Scientist: The target is a DinB-like domain-containing protein from an Actinomycetes bacterium.

Target sequence: MIDKFEACEVCGFQWDGISPEEIAPRMIMSMNASSELIARHQQASLIRNHPDQWSALEYGCHMRDVLYNIRDKMVLITVEDNPASLMLYGTPRVEMGLYTHDRPQVLALEMRLAGELFARTFAALPKSAYERVFLYRYPRESLRNLKWVAAQALHECEHHEGDIRNLLET

Starting minibinder: MKLTAADREELKRRILDLAEVDPDGTDPEAEEAIRKILLRLGANDAIAGRLLKRIKEYARTDSAEDVIDWILFQLFAGRFQ

Predicted starting complex, target first:
């Protein structure tokens, strides 16, 4: 089993360097940055630069839904022993057209609110829950604790903030 | 960008090729094939180089499927979650 998911070579995120206290403020900062980019570049956010690439709006919808999905996972980890992990199915959501009717200005607001809701939920969880484990299914099944899963949510936000910035500031 | 079935099989083959290289040796053909796939998946030259360095290390210690899963996680984070 590869235990090589402690750093992202693409965006530079490092799980080992993350304290629990920094997750919430960094997540709010990252989601707000992506939200602002989409709100400022609304028409461009709708455009795929290549048919096989997501638009900035699709990335924003994905990040909003990741935060909802992981928020619910964190609650399950706190109250159940080794709860089942539900897949997000990010690519199928985009491919089925789930986001076709999302509007950039509304999405930008939803992204800020999703980041704040995640942060409040994480702050409310007892610190004793951080080491509770469950079987996380992505990219492969592995045993992960709640702290790791919260850090992965932050990784998603910061990784895809880069994607959104590249799409909208070029 | 999407990992096609053909590219997945090519990655598997070339990762297995790298697993057979002596620690001091190289397999330029396998490395170039992998690099081309990484670029098609959206990596730039610098990212492809960093990923390839790790792929060479992991090919000797991990299954090709695990290495492919690691590559996809690096490039796409949770898009395939």
């Amino acid at each position: 089993m590869i235990d090589k998911f402690e750093a992202c070579e693409v965006c530079g995120f490092q799980w080992d360097g993350i304290s629990p206290e920094e997750i919430a403020p960094r997540m709010i900062m990252s989601m707000n940055a992506s939200s602002e980019l989409i709100a400022r570049h609304q028409q461009a956010s709708l455009i795929r630069n290549h048919p096989d690439q997501w638009s900035a709006l699709e990335y924003g919808c994905h990040m909003r839904d990741v935060l909802y999905n992981i928020r619910d996972k964190m609650v399950l980890i706190t109250v159940e022993d080794n709860p089942a992990s539900l897949m997000l199915y990010g690519t199928p959501r985009v491919e089925m057209g789930l986001y076709t009717h999302d509007r950039p200005q509304v999405l930008a607001l939803e992204m800020r609110l999703a980041g704040e809701l995640f942060a409040r939920t994480f702050a409310a969880l007892p610190k004793s829950a951080y080491e509770r484990v469950f079987l996380y299914r992505y990219p492969r099944e592995s045993l992960r604790n709640l702290k790791w899963v919260a850090a992965q949510a932050l990784h998603e936000c910061e990784h895809h903030e880069g994607d959104i910035r590249n799409l909208l500031e070029t | 960008m999407k990992l096609t079935a053909a590219d997945r099989e090519e990655l598997k083959r070339r990762i297995l090729d790298l697993a057979e290289v002596d620690p001091d040796g190289t397999d330029p053909e396998a490395e170039e094939a992998i690099r081309k796939i990484l670029l098609r998946l959206g990596a730039n030259d610098a990212i492809a180089g960093r990923l390839l360095k790790r792929i060479k290390e992991y090919a000797r210690t991990d299954s090709a499927e695990d290495v492919i899963d690691w590559i996809l996680f690096q490039l796409f984070a949770g898009r395939f979650q």

All structures and binding changes here are computed predictions, not measurements.

The first step puts glutamate in place of the binder's Arg79, a loop residue touching the target's Trp54, Tyr59 and Thr91. What happens?

Colleague: Predicted binding is improved, so this becomes the reference, the design that further mutations build on. Glutamate keeps those contacts and adds the target's His160, which may outweigh repulsion from its nearby Asp163.

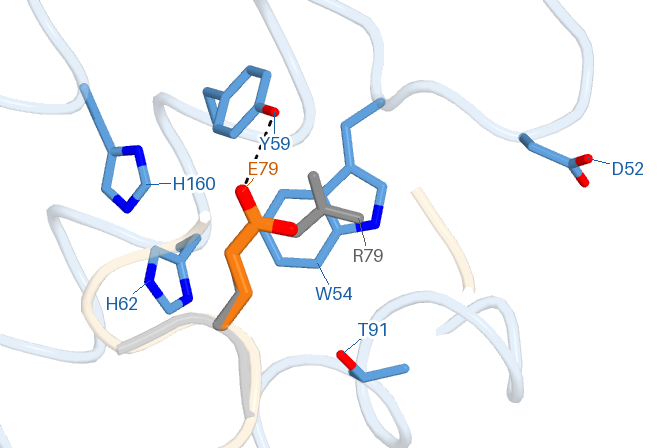
Glutamate (orange) in place of Arg79 (gray), with target residues in blue, including Trp54, Tyr59 and His160. In every panel, a dashed line is a polar contact in that particular model; the text counts only contacts that most of the models share.

Scientist: And leucine in place of Phe80, which grazes the target's Met87, Thr91 and Tyr138?

Colleague: Predicted binding is essentially unchanged, and the reference keeps phenylalanine. Leucine rests against Tyr138, suggesting that either hydrophobic side chain fits.

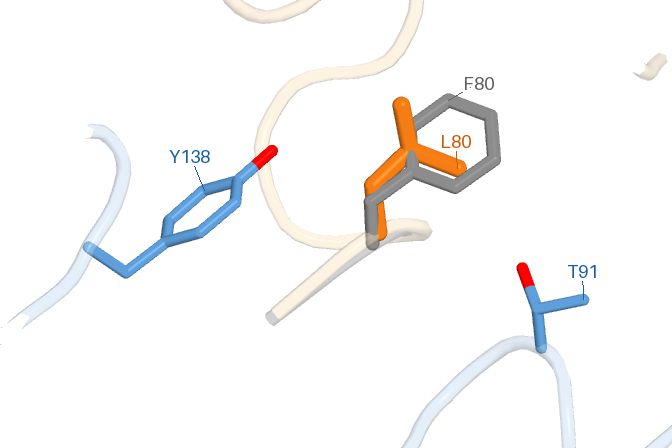
Leucine in place of Phe80, near target Thr91 and Tyr138.

Scientist: In helix 4, what about serine in place of Asp66 and arginine in place of Gln74? Aspartate pairs with the target's Arg140, while glutamine hydrogen-bonds to the target backbone at Ala7 and Glu9.

Colleague: Together they are predicted to impair binding severely, and both are dropped. No reliable pose emerges. Losing those polar contacts could be responsible, but neither mutation can be singled out.

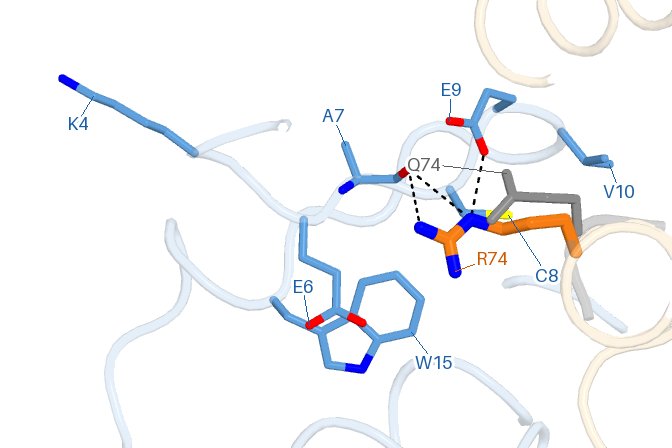
Arginine in place of Gln74, with target Ala7, Cys8 and Glu9.

Scientist: Next is histidine in place of Gly42, a loop residue with no lasting target contact.

Colleague: That is predicted to be helpful and joins the reference. Histidine meets the target's His50 and Gln53 and hydrogen-bonds to Asp52, probably extending the interface to a loop glycine cannot reach.

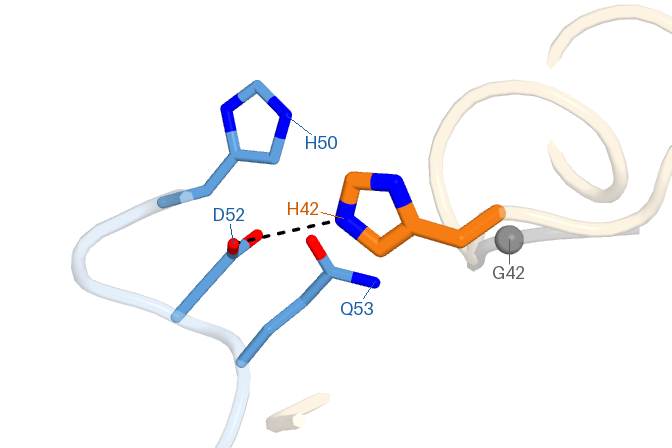
Histidine in place of Gly42, near target His50, Asp52 and Gln53.

Scientist: How about tyrosine in place of Leu51, which leans on the target's Glu9 from helix 3?

Colleague: Predicted binding is greatly reduced, so leucine stays. The complex has no dependable pose, leaving crowding by the larger ring as only a guess.

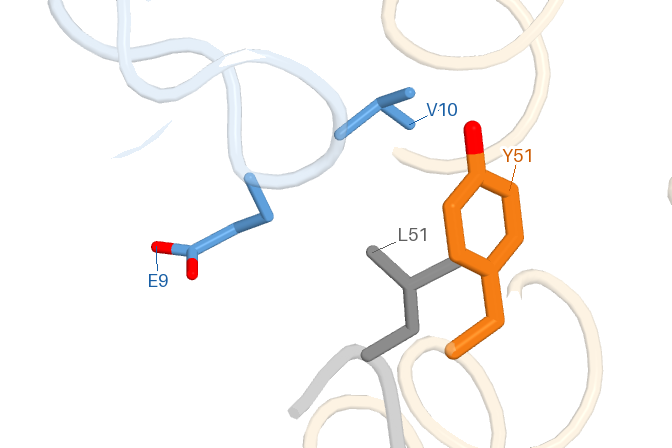
Tyrosine in place of Leu51, with target Glu9 and Val10.

Scientist: The binder's Ala77 touches the target's His159, and its backbone hydrogen-bonds to Tyr138. What does threonine in place of Ala77 do?

Colleague: It is predicted to impair binding and is discarded. Threonine adds hydrogen bonds to the target's Gln152 and Glu156, but fitting a branched, polar group into this loop may cost more than they return.

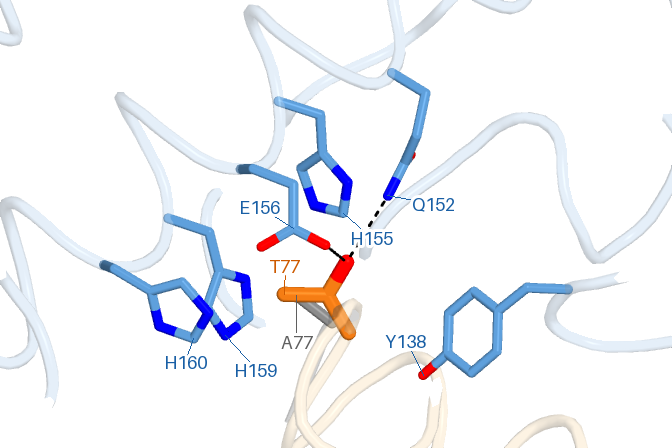
Threonine in place of Ala77, near target Gln152, Glu156 and His159.

Scientist: This step combines glycine in place of His42 with phenylalanine in place of Trp70. Histidine contacts the target's Asp52 loop; tryptophan, in helix 4, covers its Lys4, Phe5 and Glu9.

Colleague: Predicted binding is reduced, and the reference stands. The histidine contacts vanish, while phenylalanine loses Glu9 and tryptophan's hydrogen bond to the Lys4 backbone. Since glycine undoes an earlier gain, phenylalanine's share is unclear.

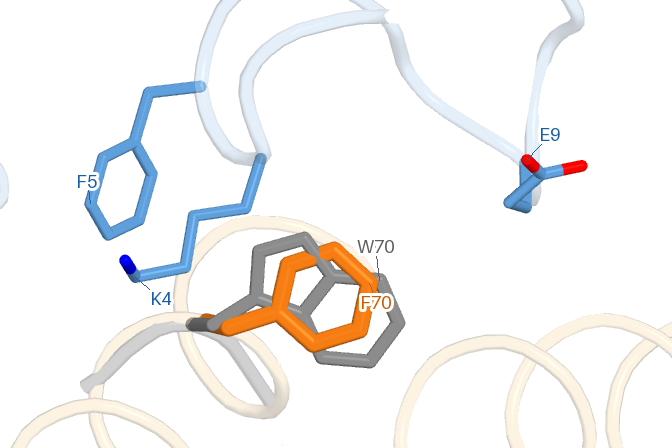
Phenylalanine in place of Trp70, with target Lys4, Phe5 and Glu9.

Scientist: What about just threonine in place of His42, facing that same target loop?

Colleague: It is predicted to be harmful, so histidine remains. Like glycine, threonine makes no stable contact and is probably too short.

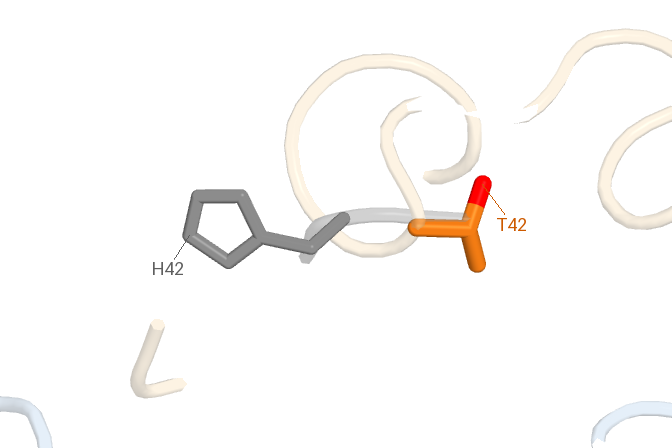
Threonine in place of His42, with the old binder overlaid on the new pose.

Scientist: And tyrosine in place of Glu79, which contacts the target's Trp54, Tyr59, Thr91 and His160?

Colleague: Predicted binding is reduced, and glutamate is retained. Tyrosine keeps only Trp54, and the binder's Ala77 and Gln81 lose backbone hydrogen bonds, suggesting that the ring displaces the tail.

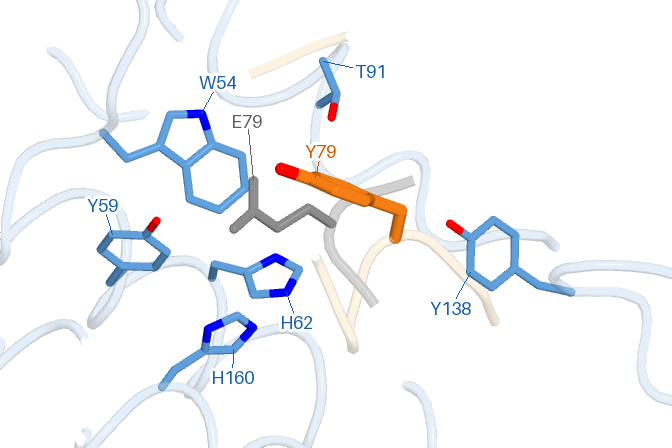
Tyrosine in place of Glu79, with target Trp54, Tyr59 and Thr91.

Scientist: Now take aspartate in place of Glu79, at that same site, plus lysine in place of Arg54, which salt-bridges from helix 3 to the target's Glu9.

Colleague: The pair is predicted to impair binding and is set aside. Lysine touches Glu9 without the salt bridge. Aspartate hydrogen-bonds to the target's His62 and His160, but loses Tyr59 and approaches the negative Glu156. Either mutation could be responsible.

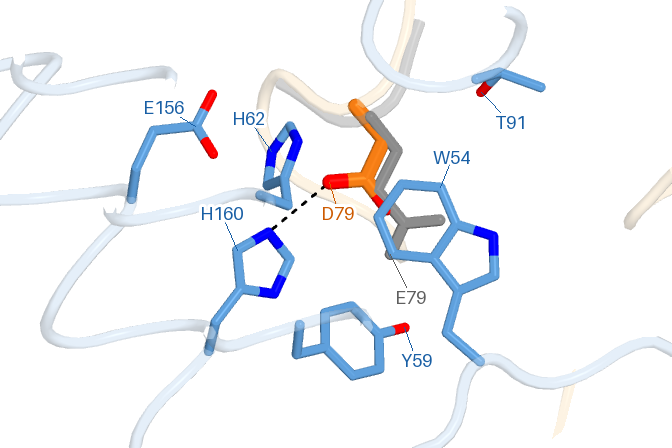
Aspartate in place of Glu79, near target His62, Glu156 and His160.

Scientist: Also in helix 3, what of histidine in place of Tyr58, which lies against the target's Lys4?

Colleague: Predicted binding is reduced, so tyrosine stays. Histidine meets the target's Ile2 instead, and the binder's Asp62 and Trp70 also lose Lys4. Tyrosine may hold that lysine in position for them.

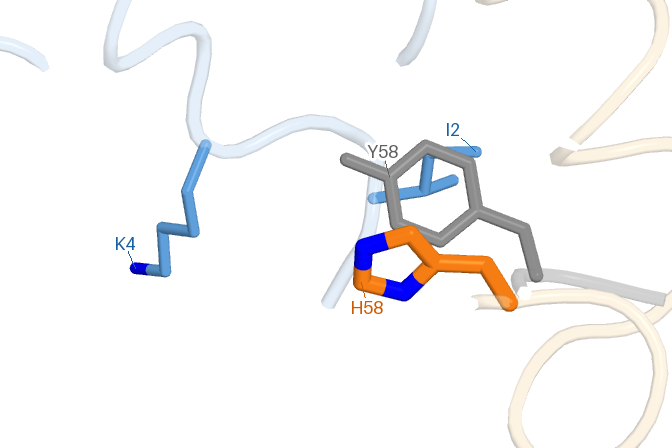
Histidine in place of Tyr58, with target Ile2 and Lys4.

Scientist: Back beside the target's Tyr138 and His159, how does asparagine in place of Ala77 fare?

Colleague: It is predicted to be very harmful and is rejected. Asparagine hydrogen-bonds to the target's Gln152 and His155, but the binder's Leu75 loses its backbone bond to His159. As with threonine, space seems limiting.

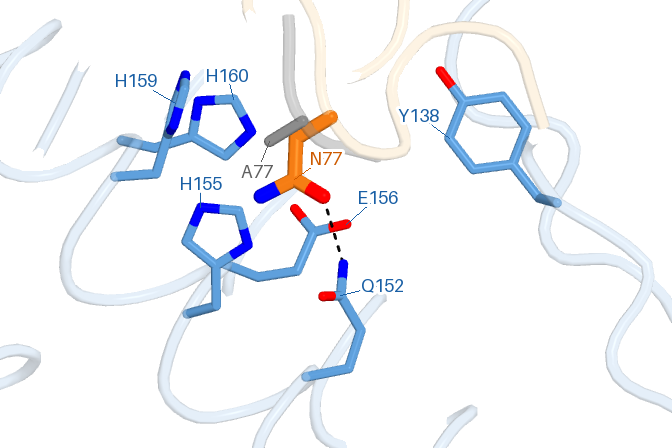
Asparagine in place of Ala77, near target Gln152, His155 and His159.

Scientist: What about glutamate in place of Asp66, the salt-bridge partner of the target's Arg140?

Colleague: This is predicted to improve binding and enters the reference. Glutamate pairs with the target's Lys4 and touches Phe5 and Arg140, while the binder's Asp69 takes over the Arg140 bridge. The extra carbon probably lets both positive charges be engaged.

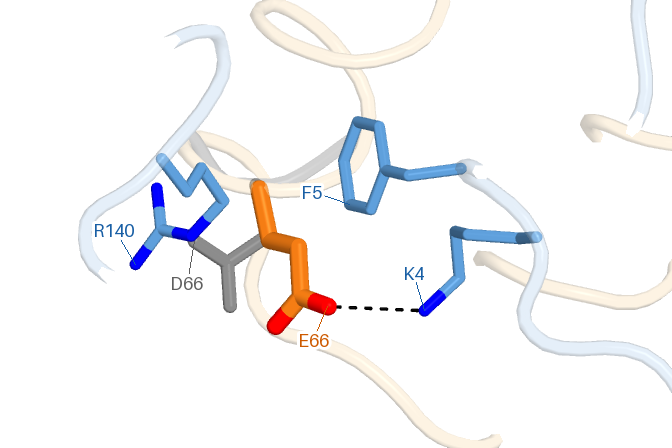
Glutamate in place of Asp66, near target Lys4, Phe5 and Arg140.

Scientist: And glutamine in place of Trp70, whose ring spans the target's Lys4, Phe5 and Glu9?

Colleague: Predicted binding is sharply reduced, so tryptophan is kept. Glutamine merely brushes the target's Pro139, and the binder's Glu66 loses its Lys4 bridge. The broad ring appears to organize this patch.

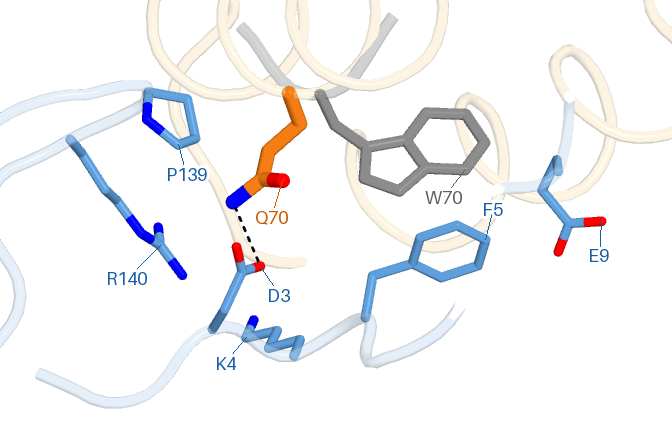
Glutamine in place of Trp70, with target Lys4, Phe5 and Pro139.

Scientist: What does glycine in place of Ala77 do, given alanine's contacts with the target's Tyr138 and His159?

Colleague: It is predicted to be harmless but offers no gain, so alanine remains. The glycine backbone bonds to the target's Gln152 and His155 as neighboring contacts rearrange. Small size seems to be what matters.

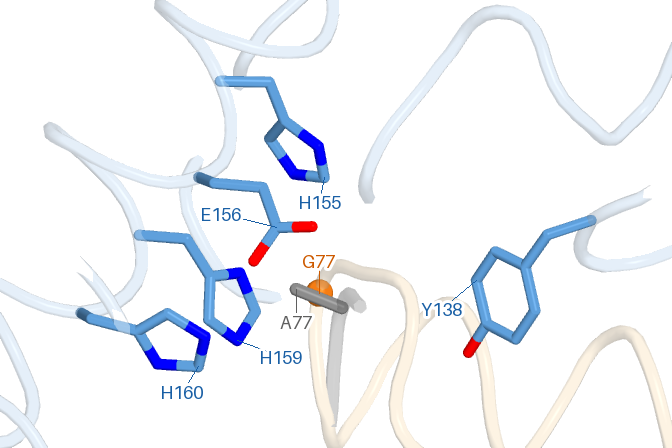
Glycine in place of Ala77, with target Tyr138, His155 and His159.

Scientist: Next comes leucine in place of Phe76, which only skims the target's His159 and His160 from helix 4.

Colleague: That is predicted to impair binding greatly and is not kept. Leucine gains a backbone bond to His160, while the binder's Phe73, Glu79 and Gln81 lose contacts. Its own contacts don't explain the drop; perhaps phenylalanine supports the binder's fold.

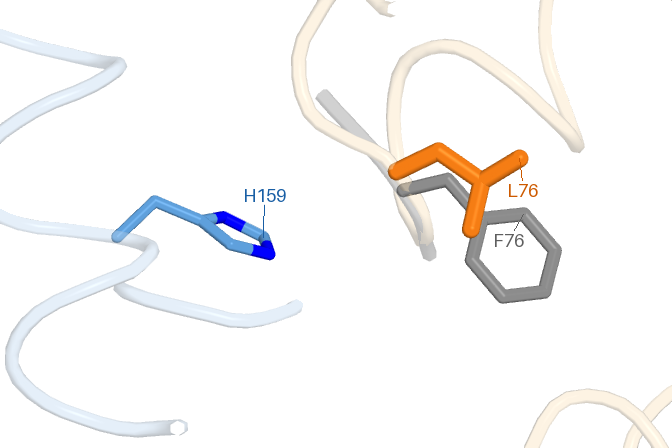
Leucine in place of Phe76, near target His159.

Scientist: How about tyrosine in place of Asp62, a loop residue salt-bridged to the target's Lys4?

Colleague: Predicted binding is reduced, leaving the reference as it is. Tyrosine reaches the target's Met1 and Ile2, while the binder's Glu66 and Trp70 lose their bonds to Lys4. The negative charge likely helps anchor that lysine.

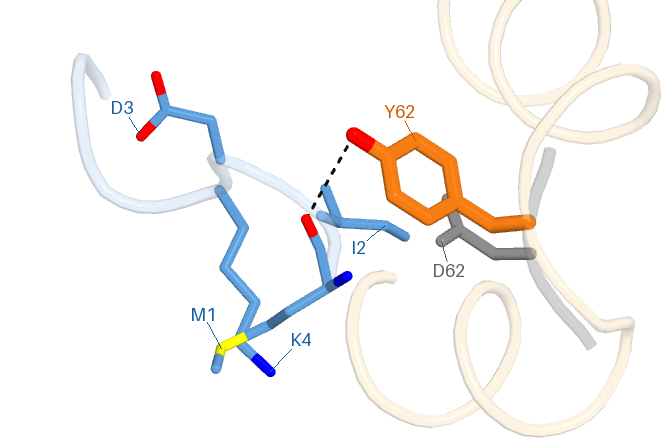
Tyrosine in place of Asp62, with target Met1, Ile2 and Lys4.

Scientist: And proline in place of Thr4, with tyrosine in place of Phe80? Threonine has no persistent contact, and phenylalanine now rests on the target's Tyr138.

Colleague: Predicted binding is improved, and both are carried forward. Proline stays off the target; tyrosine keeps Tyr138 and gains a backbone hydrogen bond to the target's Thr91. Proline might stiffen its loop, or tyrosine might reseat the tail, but their effects cannot be separated.

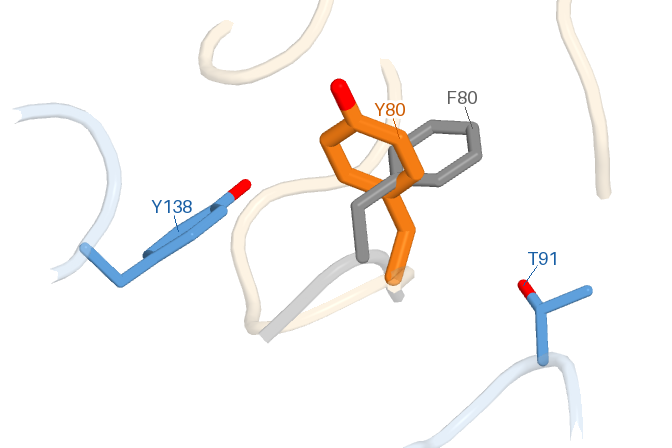
Tyrosine in place of Phe80, near target Thr91 and Tyr138.

Scientist: Which design is best overall?

Colleague: This last reference, carrying Pro4, His42, Glu66, Glu79 and Tyr80. Its predicted binding is greatly improved over the start, and its interface is modelled with confidence.

Final sequence: MKLPAADREELKRRILDLAEVDPDGTDPEAEEAIRKILLRLHANDAIAGRLLKRIKEYARTDSAEEVIDWILFQLFAGEYQ

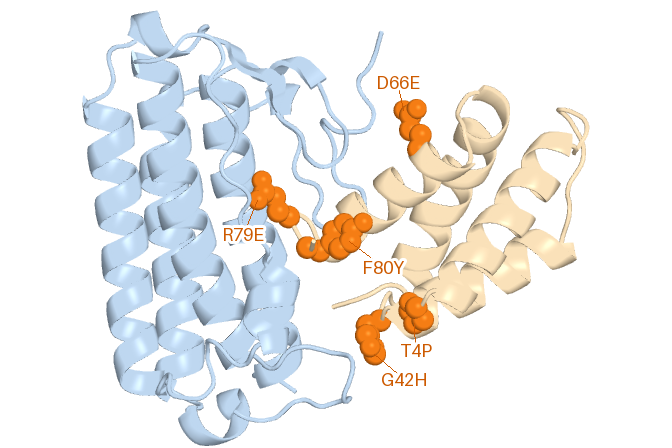
The final complex, with the target pale blue, the binder pale orange and mutated side chains as orange spheres.

Scientist: So what does this target want from a binder?

Colleague: The predictions favor surrounding the target's Lys4, Phe5 and Arg140 with aromatic and acidic side chains: the binder's Tyr58, Trp70, Asp62, Glu66 and Asp69. The binder's Phe73, never varied, lies against a largely aromatic surface nearby. Around the target's Glu9, they favor keeping the binder's Leu51, probably along with Arg54 and Gln74, which change only alongside other mutations.

Elsewhere on the binder, they favor histidine at 42, phenylalanine at 76, alanine or glycine at 77, and glutamate at 79. That glutamate shifts to the target's Leu88 and Tyr138 in the final model, so its exact partners are less certain.

They argue against tyrosine at 51, 62 or 79, larger polar residues at 77, and giving up the rings at 70 or 76. Extra hydrogen bonds alone do not ensure better predicted binding, and a residue that hardly meets the target can still matter.